# Shaping a nanobody against the recombinase XerD

The starting design is a 114-residue nanobody modelled against XerD, a site-specific recombinase from Enterobacterales.

Target sequence: MLQMLTLATKQPRRKITRQRLNLEEWKRIFAIADANHRYLGNAMLLAIVTGQRLGDISKMKFSDIWDDHLHVIQEKTGSKIAIPLSLRCDAIDWCLRDVVARCRDYAVSLYMVHFFRATSMAERGAQVKSNTITMNFSKARDKAEINWGDGTPATFHEQRSLSERLYETQGVDTKKLLGHKSQRQTDQYHDDRGKDWIRIM

Starting nanobody: QVQLVESGGGLVQAEGSLRLSCLVSGDYFILGGLGWYRQAPGKQREFVARIRGGGSTEYADSVRGRFTISKDNSKKTLYLQMGSLQPEDTAVYYCRLSSDSDYWGQGTQVTVSS

Structure prediction before any mutation:
């Protein structure tokens, strides 16, 4: 019985290997993404410079900046990190302060990644949600006509591992930046609102 | 593939002005560091000015206050406005894009006569 069921069952799913995103590919995608939607270029810059996940990037607010740091409570892990505005990704020569300044346009918004112009679906200054960012990233990526070989094309998420690899060559503590829990004890500080933050050096 | 093409060099009298241009082809213009370097005969290439992706600028002490670096993203062009030129500014000026690799233009000659 079991052997016949095994022989008659569905074929195993094909192994899906998501391709690593390298910097050259990232730059090609960025050029298209930024031309299509400036908020998408801003989201990609935030992803590379901060190393944070898409959901956290979509929720970043200008009010999260104080004490010359961007404060992030990571949705997935609960980790609380403080990223200095002076943090620079040398490979693209952008610091976080300048990325934040780019996100401040003439549209009033609470969110760093926001619509500049009203659309039929969203008001000027409205938050760009994660699914919109993902869909438009995929469109820009596909338009770049990159050969992904046997794997599936890179998604927005692969920017996080690219950011980690770029910062490792700079000596940045990527474990703290990505919020891996092994780094909680010695670099925390307490704010006046009763929260403890991991300061990124 | 990135290409950098400088233009605008020439012969100018001391205290004169000149504007250099660098056309950057490819999709990388707003990414990486853009800058100007120069090399006089018999000397090593030296830093002149740089503009970062976010727009901040840096100058060598020898040119601060006399030279202004700028860029036009829509034209993918880097500029160096040179004022109060002196004979010691005579050099070949090179445009540089620095990112995961260094890209250099072929240079443009600036000659300042006394």
């Amino acid at each position: 019985m079991l052997q016949m069921l095994t022989l008659a069952t569905k074929q195993p799913r094909r192994k899906i290997t998501r391709q690593r995103l390298n910097l050259e590919e990232w730059k090609r995608i960025f050029a298209i993404a930024d031309a299509n939607h400036r908020y998408l270029g801003n989201a990609m810059l935030l992803a590379i410079v901060t190393g944070q996940r898409l959901g956290d990037i979509s929720k970043m607010k200008f009010s999260d900046i104080w004490d010359d740091h961007l404060h992030v409570i990571q949705e997935k892990t609960g980790s609380k990190i403080a990223i200095p505005l002076s943090l620079r990704c040398d490979a693209i020569d952008w610091c976080l302060r300048d990325v934040v300044a780019r996100c401040r346009d003439y549209a009033v918004s609470l969110y760093m990644v926001h619509f500049f112009r009203a659309t039929s679906m969203a008001e000027r200054g409205a938050q760009v949600k994660s699914n919109t960012i993902t869909m438009n990233f995929s469109k820009a990526r596909d338009k770049a006509e990159i050969n992904w070989g046997d794997g599936t094309p890179a998604t927005f998420h692969e920017q996080r591992s690219l950011s980690e690899r770029l910062y490792e060559t700079q000596g940045v503590d990527t474990k703290k930046l990505l919020g891996h829990k092994s780094q909680r004890q010695t670099d925390q500080y307490h704010d006046d609102r009763g929260k403890d933050w991991i300061r990124i050096m | 593939q990135v290409q950098l093409v400088e233009s605008g060099g020439g012969l100018v009298q001391a205290e004169g002005s000149l504007r250099l241009s660098c056309l950057v082809s490819g999709d990388y213009f707003i990414l990486g560091g853009l800058g100007w370097y120069r090399q006089a005969p018999g000397k090593q290439r030296e830093f002149v000015a740089r503009i970062r992706g976010g727009g901040s600028t840096e100058y060598a002490d020898s040119v601060r206050g006399r030279f202004t670096i700028s860029k036009d993203n829509s034209k993918k062009t880097l500029y160096l406005q040179m004022g109060s030129l002196q004979p010691e500014d005579t050099a070949v000026y090179y445009c540089r894009l620095s990112s995961d690799s260094d890209y250099w233009g072929q240079g443009t000659q600036v000659t300042v006569s006394s």

Numbering runs sequentially along each chain and follows no antibody scheme. All structures and binding outcomes here are computational estimates, and none has been measured.

The nanobody sits across a helix and a loop of XerD. In CDR1, Y28, I30 and L31 lie against the helix carrying the target's W26, K27 and F30, while S99 and D100 of CDR3 also reach K27. Backbone hydrogen bonds from CDR1 and CDR2 hold the target loop at I92, D93 and W94, and the nanobody's R52 forms a salt bridge with D93.

Each step mutates the template, meaning the best design so far, and is compared with it. Mutated residues always belong to the nanobody.

## 1. What do I30→S and G32→F do?

In CDR1, I30 rests on XerD's F30 and makes a backbone hydrogen bond to its W94, while G32 pairs backbone to backbone with its I92. The modelled interface deteriorates sharply, and no reliable pose emerges. Lost hydrophobic contact or crowding by the new ring could be responsible.

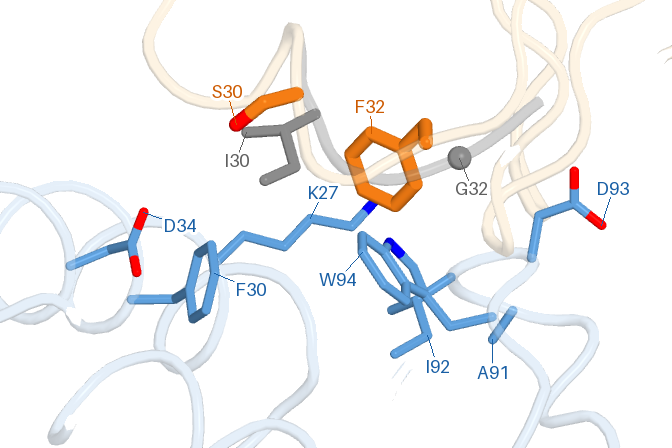
I30→S and G32→F overlaid on the earlier pose near XerD's F30, I92 and W94, with old side chains gray, new ones orange and target residues blue. The close-ups each come from a single predicted structure, whose polar contacts are dashed; the discussion ignores those that don't recur across predictions.

## 2. How does G32→Q fare?

This replaces the glycine bonded to the backbone of XerD's I92 with a long polar residue. The mutation is expected to hurt. The model cannot place the variant with confidence, so the cause stays unclear.

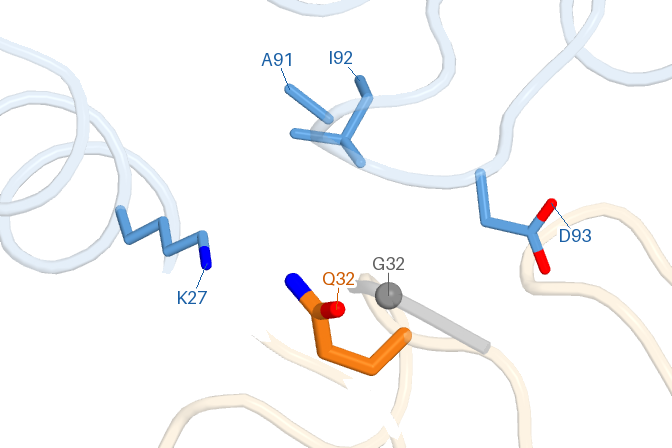
G32→Q beside XerD's K27, I92 and D93.

## 3. What happens with G54→S?

G54, in CDR2, only grazes the target's W94 and D98. With serine, the design is much less likely to bind, by the model, and has no dependable pose. So small an addition suggests that the loop needs glycine's backbone freedom or has very little room.

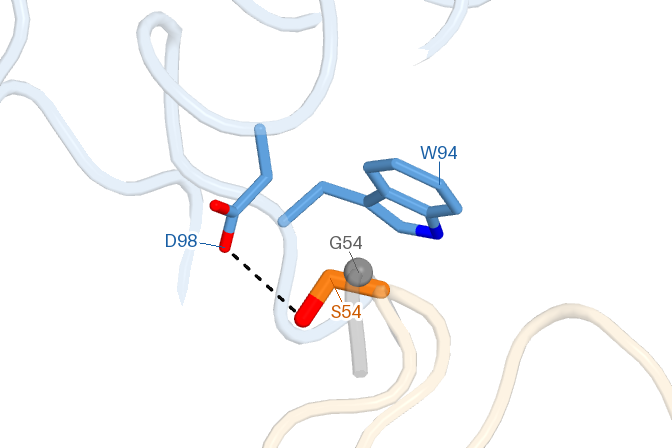
G54→S near XerD's W94 and D98.

## 4. What comes of G33→P with G53→Y?

G33 in CDR1 brushes XerD's D93, and G53 in CDR2 shares a backbone hydrogen bond with it. The pair is predicted to weaken binding greatly, leaving the pose uncertain. Proline removes a backbone NH and tyrosine adds bulk, so either might disturb the fit around D93.

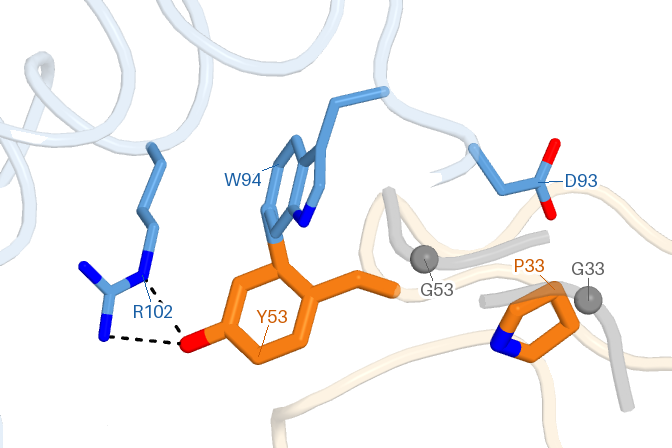
G33→P and G53→Y near XerD's D93, W94 and R102.

## 5. What does G32→L do?

The template still has glycine here, bonded to the backbone of the target's I92. With leucine the modelled interface improves, and this variant becomes the template.

L32 only skims XerD's K27, and the bond to I92 is gone. The backbone bond to the target's W94 passes from the nanobody's I30 to L31, and I30 leaves the target's F30. CDR1 seems to resettle, though the contacts do not explain the gain.

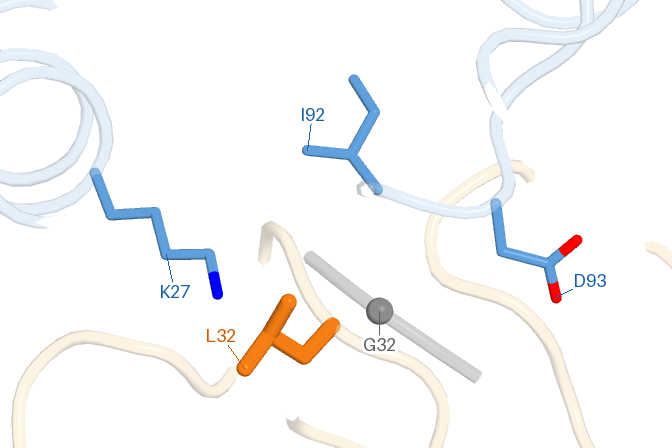
G32→L beside XerD's K27, I92 and D93.

## 6. How do L31→W and L32→D fare together?

L31 nestles among XerD's W26, K27, F30 and W94, while L32 lies at the edge of K27. These mutations are expected to hurt badly, and the model finds no convincing pose. Tryptophan may be too large for the patch, or aspartate may be unwelcome near the target's acidic D93.

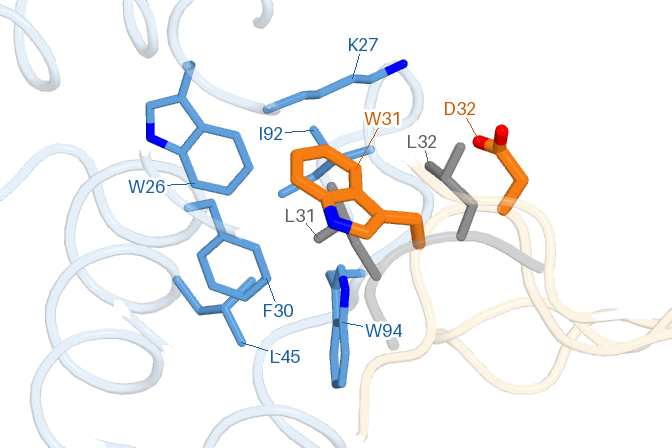
L31→W and L32→D among XerD's W26, K27, F30, I92 and W94.

## 7. What follows from R52→H with G54→V?

R52 forms a salt bridge with XerD's D93 but lies near its like-charged R88, and G54 lightly meets its W94 and D98. The modelled interface deteriorates severely, with no trustworthy pose. Given the serine result in step 3, valine at 54 is a plausible cause, although this step cannot separate the two mutations.

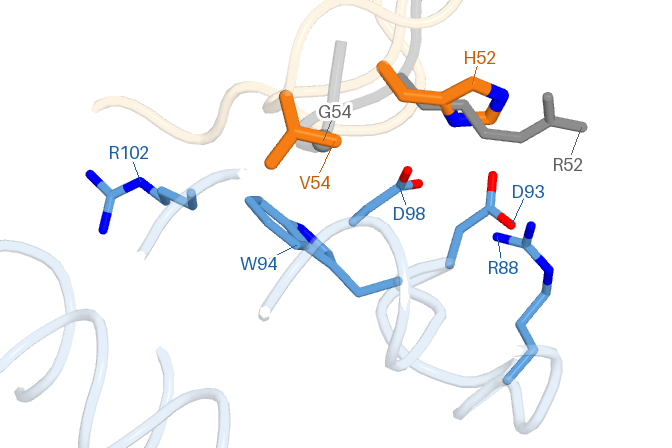
R52→H and G54→V overlaid on the earlier pose near XerD's R88, D93, W94 and D98.

## 8. What is the effect of L31→P?

L31 fills the largely aromatic patch around XerD's W26, F30 and W94, and its backbone bonds to W94. Proline is predicted to weaken binding greatly. No firm pose results, perhaps because proline reaches less far, lacks a backbone NH and constrains CDR1.

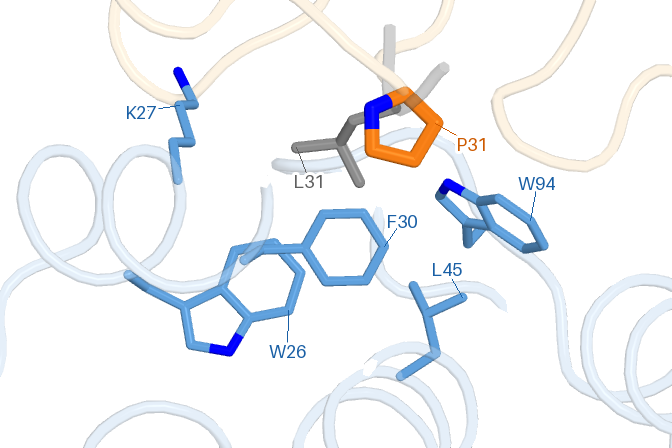
L31→P by XerD's W26, F30, L45 and W94.

## 9. What about D27→T combined with L31→P?

D27 in CDR1 leans on the target's A31, and L31 occupies the aromatic patch. This variant is far less likely to bind, by the model, and its placement is unresolved. Proline alone does similar damage, so little can be learned about threonine.

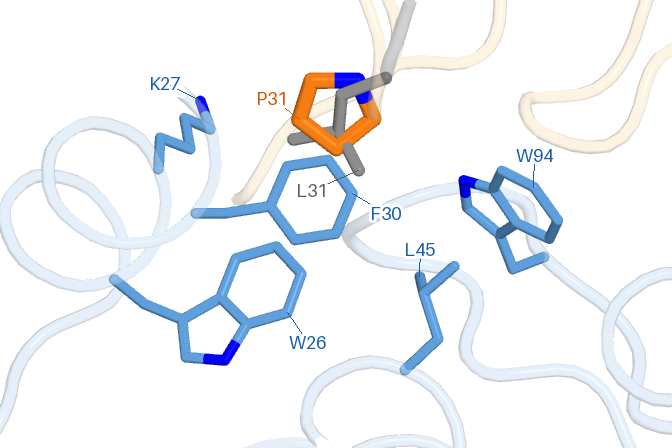
L31→P near XerD's W26, K27, F30 and W94.

## 10. How do Y28→W and L31→K play out?

Y28 in CDR1 lies against XerD's K27, next to the patch that holds L31. The modelled interface deteriorates markedly, and no pose is convincing. Burying a charged lysine among hydrophobic residues is probably costly, though the larger ring at 28 may contribute.

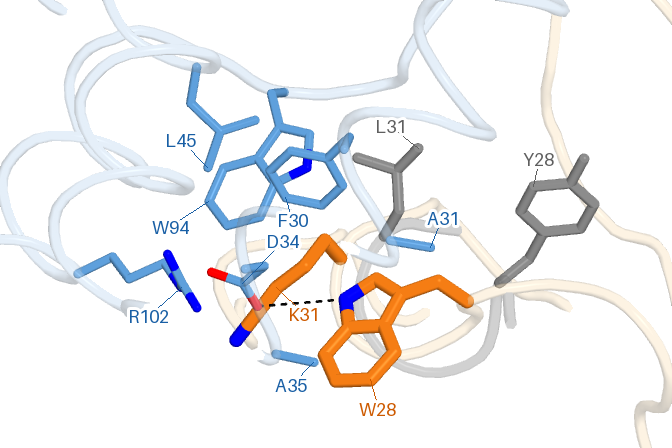
Y28→W and L31→K near XerD's F30, A31, L45 and W94.

## 11. What do S56→H and D100→N bring?

S56 in CDR2 just reaches the target's D98, and D100 in CDR3 sits near its like-charged E24. Together the mutations are expected to hurt. H56 rests on D98 and hydrogen-bonds to it, while N100 has no lasting target contact. A new bond and one less repulsion both look favorable, so the contacts leave the decline unexplained.

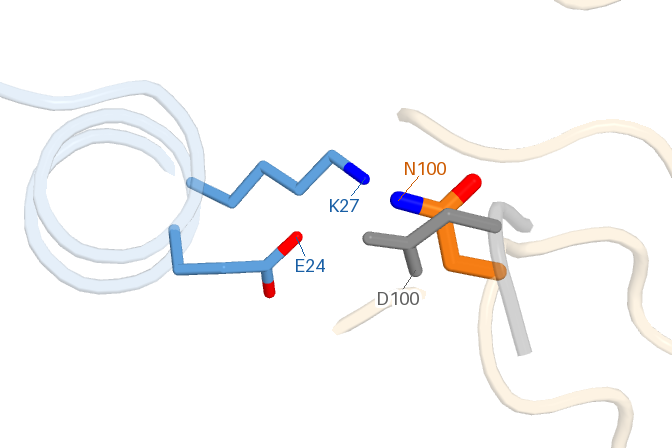
D100→N near XerD's E24 and K27.

## 12. What does R52→F do?

R52 is the salt-bridge partner of XerD's D93, close to its R88. Phenylalanine is predicted to weaken binding substantially. The ring still touches D93 but offers it no polar partner, which probably outweighs relief from the repulsion with R88. Elsewhere, the nanobody's S56 gains a hydrogen bond to the target's D98, and its D27 leaves the target's A31.

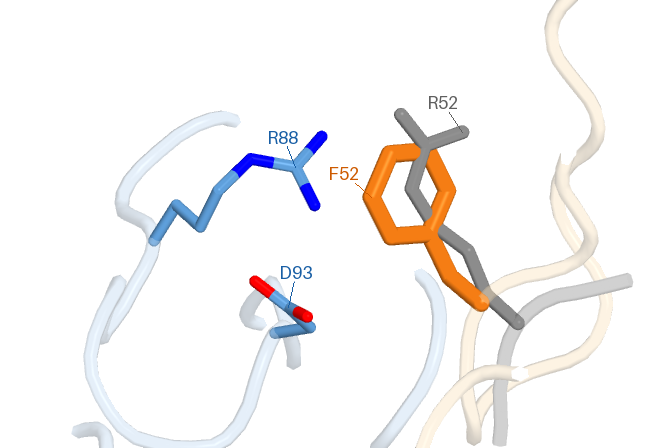
R52→F beside XerD's R88 and D93.

## 13. What happens with G54→W?

The largest side chain replaces the glycine that skirts XerD's W94 and D98. By the model, binding becomes much less likely, and no secure pose appears. Small and large replacements now fare alike, which points to a need for glycine itself.

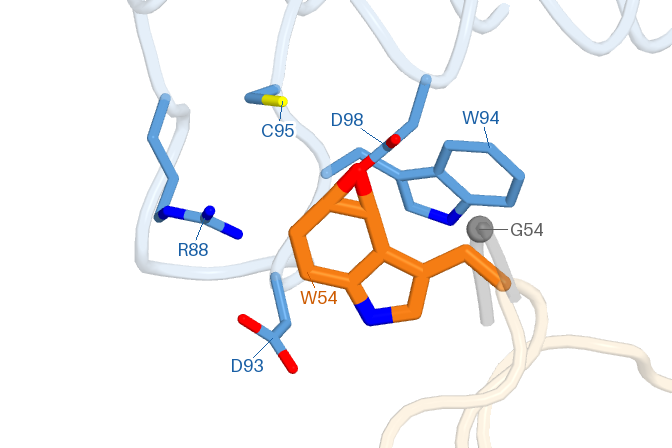
G54→W near XerD's D93, W94, C95 and D98.

## 14. What comes of L32→Q with R52→H?

L32 makes glancing contact with the target's K27, while R52 lies between its D93 and R88. The pair is expected to help, and the variant becomes the template.

H52 touches and hydrogen-bonds to both R88 and D93. A mostly neutral histidine can donate and accept hydrogen bonds, which may suit these opposite charges. Q32 brushes XerD's I92 and D93. The nanobody's I30 takes back the backbone bond to the target's W94 and settles against that residue.

Both new residues appeared in poorer variants, in steps 2 and 7. Context evidently matters, and neither can take sole credit.

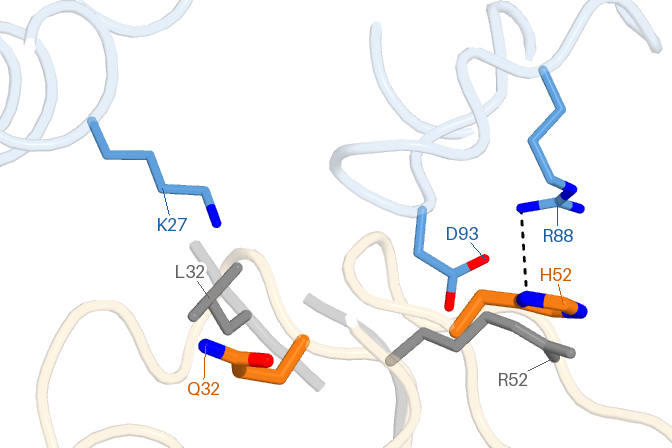
L32→Q and R52→H near XerD's K27, R88 and D93.

## 15. How does G53→R fare?

G53 holds XerD's D93 through backbone hydrogen bonds. With arginine the modelled interface deteriorates steeply, and the pose becomes unreliable. Although the charge complements D93, the long side chain probably disrupts the close backbone approach.

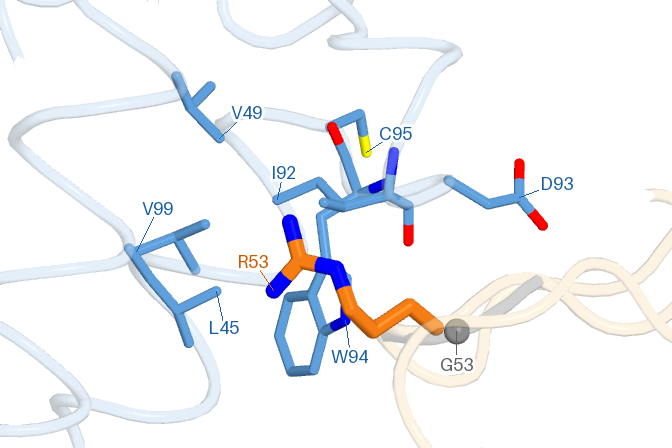
G53→R overlaid on the earlier pose near XerD's I92, D93, W94 and C95.

## 16. What do L31→I and G53→Q do?

L31 now contacts the target's W26, K27 and F30, and G53 bonds to its D93. This combination is predicted to weaken binding.

I31 keeps the same partners. Q53 lies against D93 and W94 and retains a backbone bond to D93, but the backbone-to-backbone pairing disappears. The nanobody's S56 also loses its backbone bond to XerD's D98. These losses may outweigh new bonds from its Y28 and S99 to the target's E24 and K27, though neither mutation is tested alone.

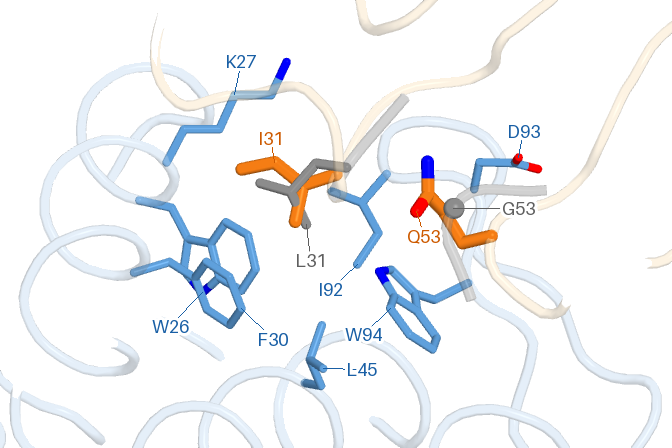
L31→I and G53→Q near XerD's W26, F30, D93 and W94.

## 17. What follows from I30→M with L31→F?

I30 touches XerD's W94 and bonds to it through the backbone, while L31 rests on its W26, K27 and F30. The design is more likely to bind, by the model, and becomes the template.

M30 keeps the hold on W94 and adds the target's F30. F31 retains leucine's partners and extends to I92 and W94. The nanobody's G53 and G54 gain backbone bonds to W94 and D93 respectively, although H52 loses its bond to R88. A flexible methionine and a flat ring probably fill the hydrophobic patch better, with the credit belonging to the pair.

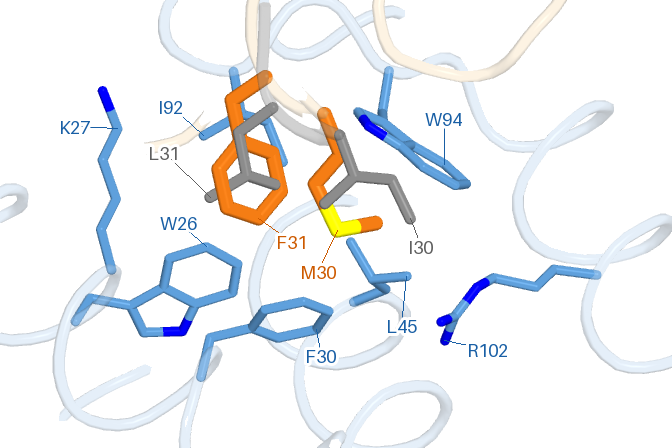
I30→M and L31→F among XerD's W26, F30, I92 and W94.

## 18. What is the effect of S56→Y?

S56 hydrogen-bonds to XerD's D98 through both its backbone and its hydroxyl. Tyrosine is expected to hurt considerably. Only the backbone bond survives, and the nanobody's H52 loses its bond to the target's D93. The long ring probably carries its hydroxyl past D98 and nudges CDR2 out of place.

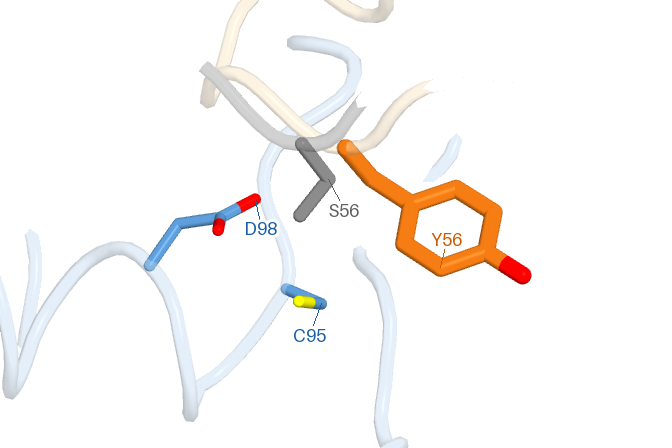
S56→Y near XerD's C95 and D98.

## What does XerD want from a binder?

The best design comes from step 17 and carries I30→M, L31→F, G32→Q and R52→H. It has a confidently modelled interface and is predicted to bind far better than the start.

Final nanobody: QVQLVESGGGLVQAEGSLRLSCLVSGDYFMFQGLGWYRQAPGKQREFVARIHGGGSTEYADSVRGRFTISKDNSKKTLYLQMGSLQPEDTAVYYCRLSSDSDYWGQGTQVTVSS

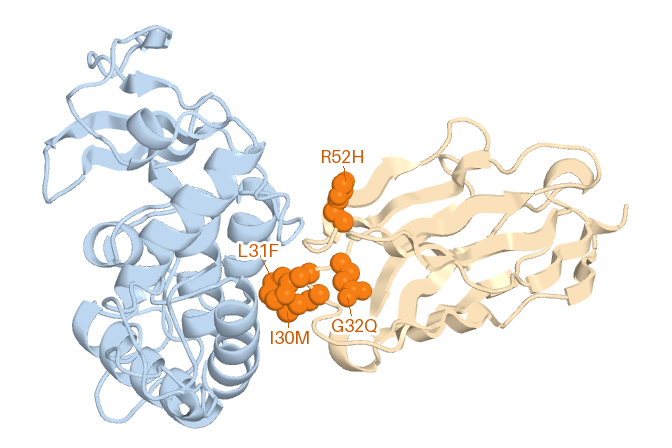
The final complex, with XerD pale blue, the nanobody pale orange and the side chains that differ from the start as orange spheres.

The predictions favor hydrophobic side chains in CDR1, with M30 and F31 together covering the target's W26, F30, I92 and W94, and Y28 resting on its K27 and R28. Nanobody position 32 depends on context, with glutamine favored alongside H52.

Against the target's loop, they favor a polar residue at 52 that can bond to D93, and glycines at 53 and 54 that let the backbone come close. The backbone of the nanobody's G33 also holds D93, and a small serine at 56 suits XerD's D98.

They argue against proline at nanobody position 31, phenylalanine at 52, tyrosine at 56 and replacing either glycine at 53 or 54. Lysine and tryptophan at 31 also look unpromising, though each appears only in a paired mutation.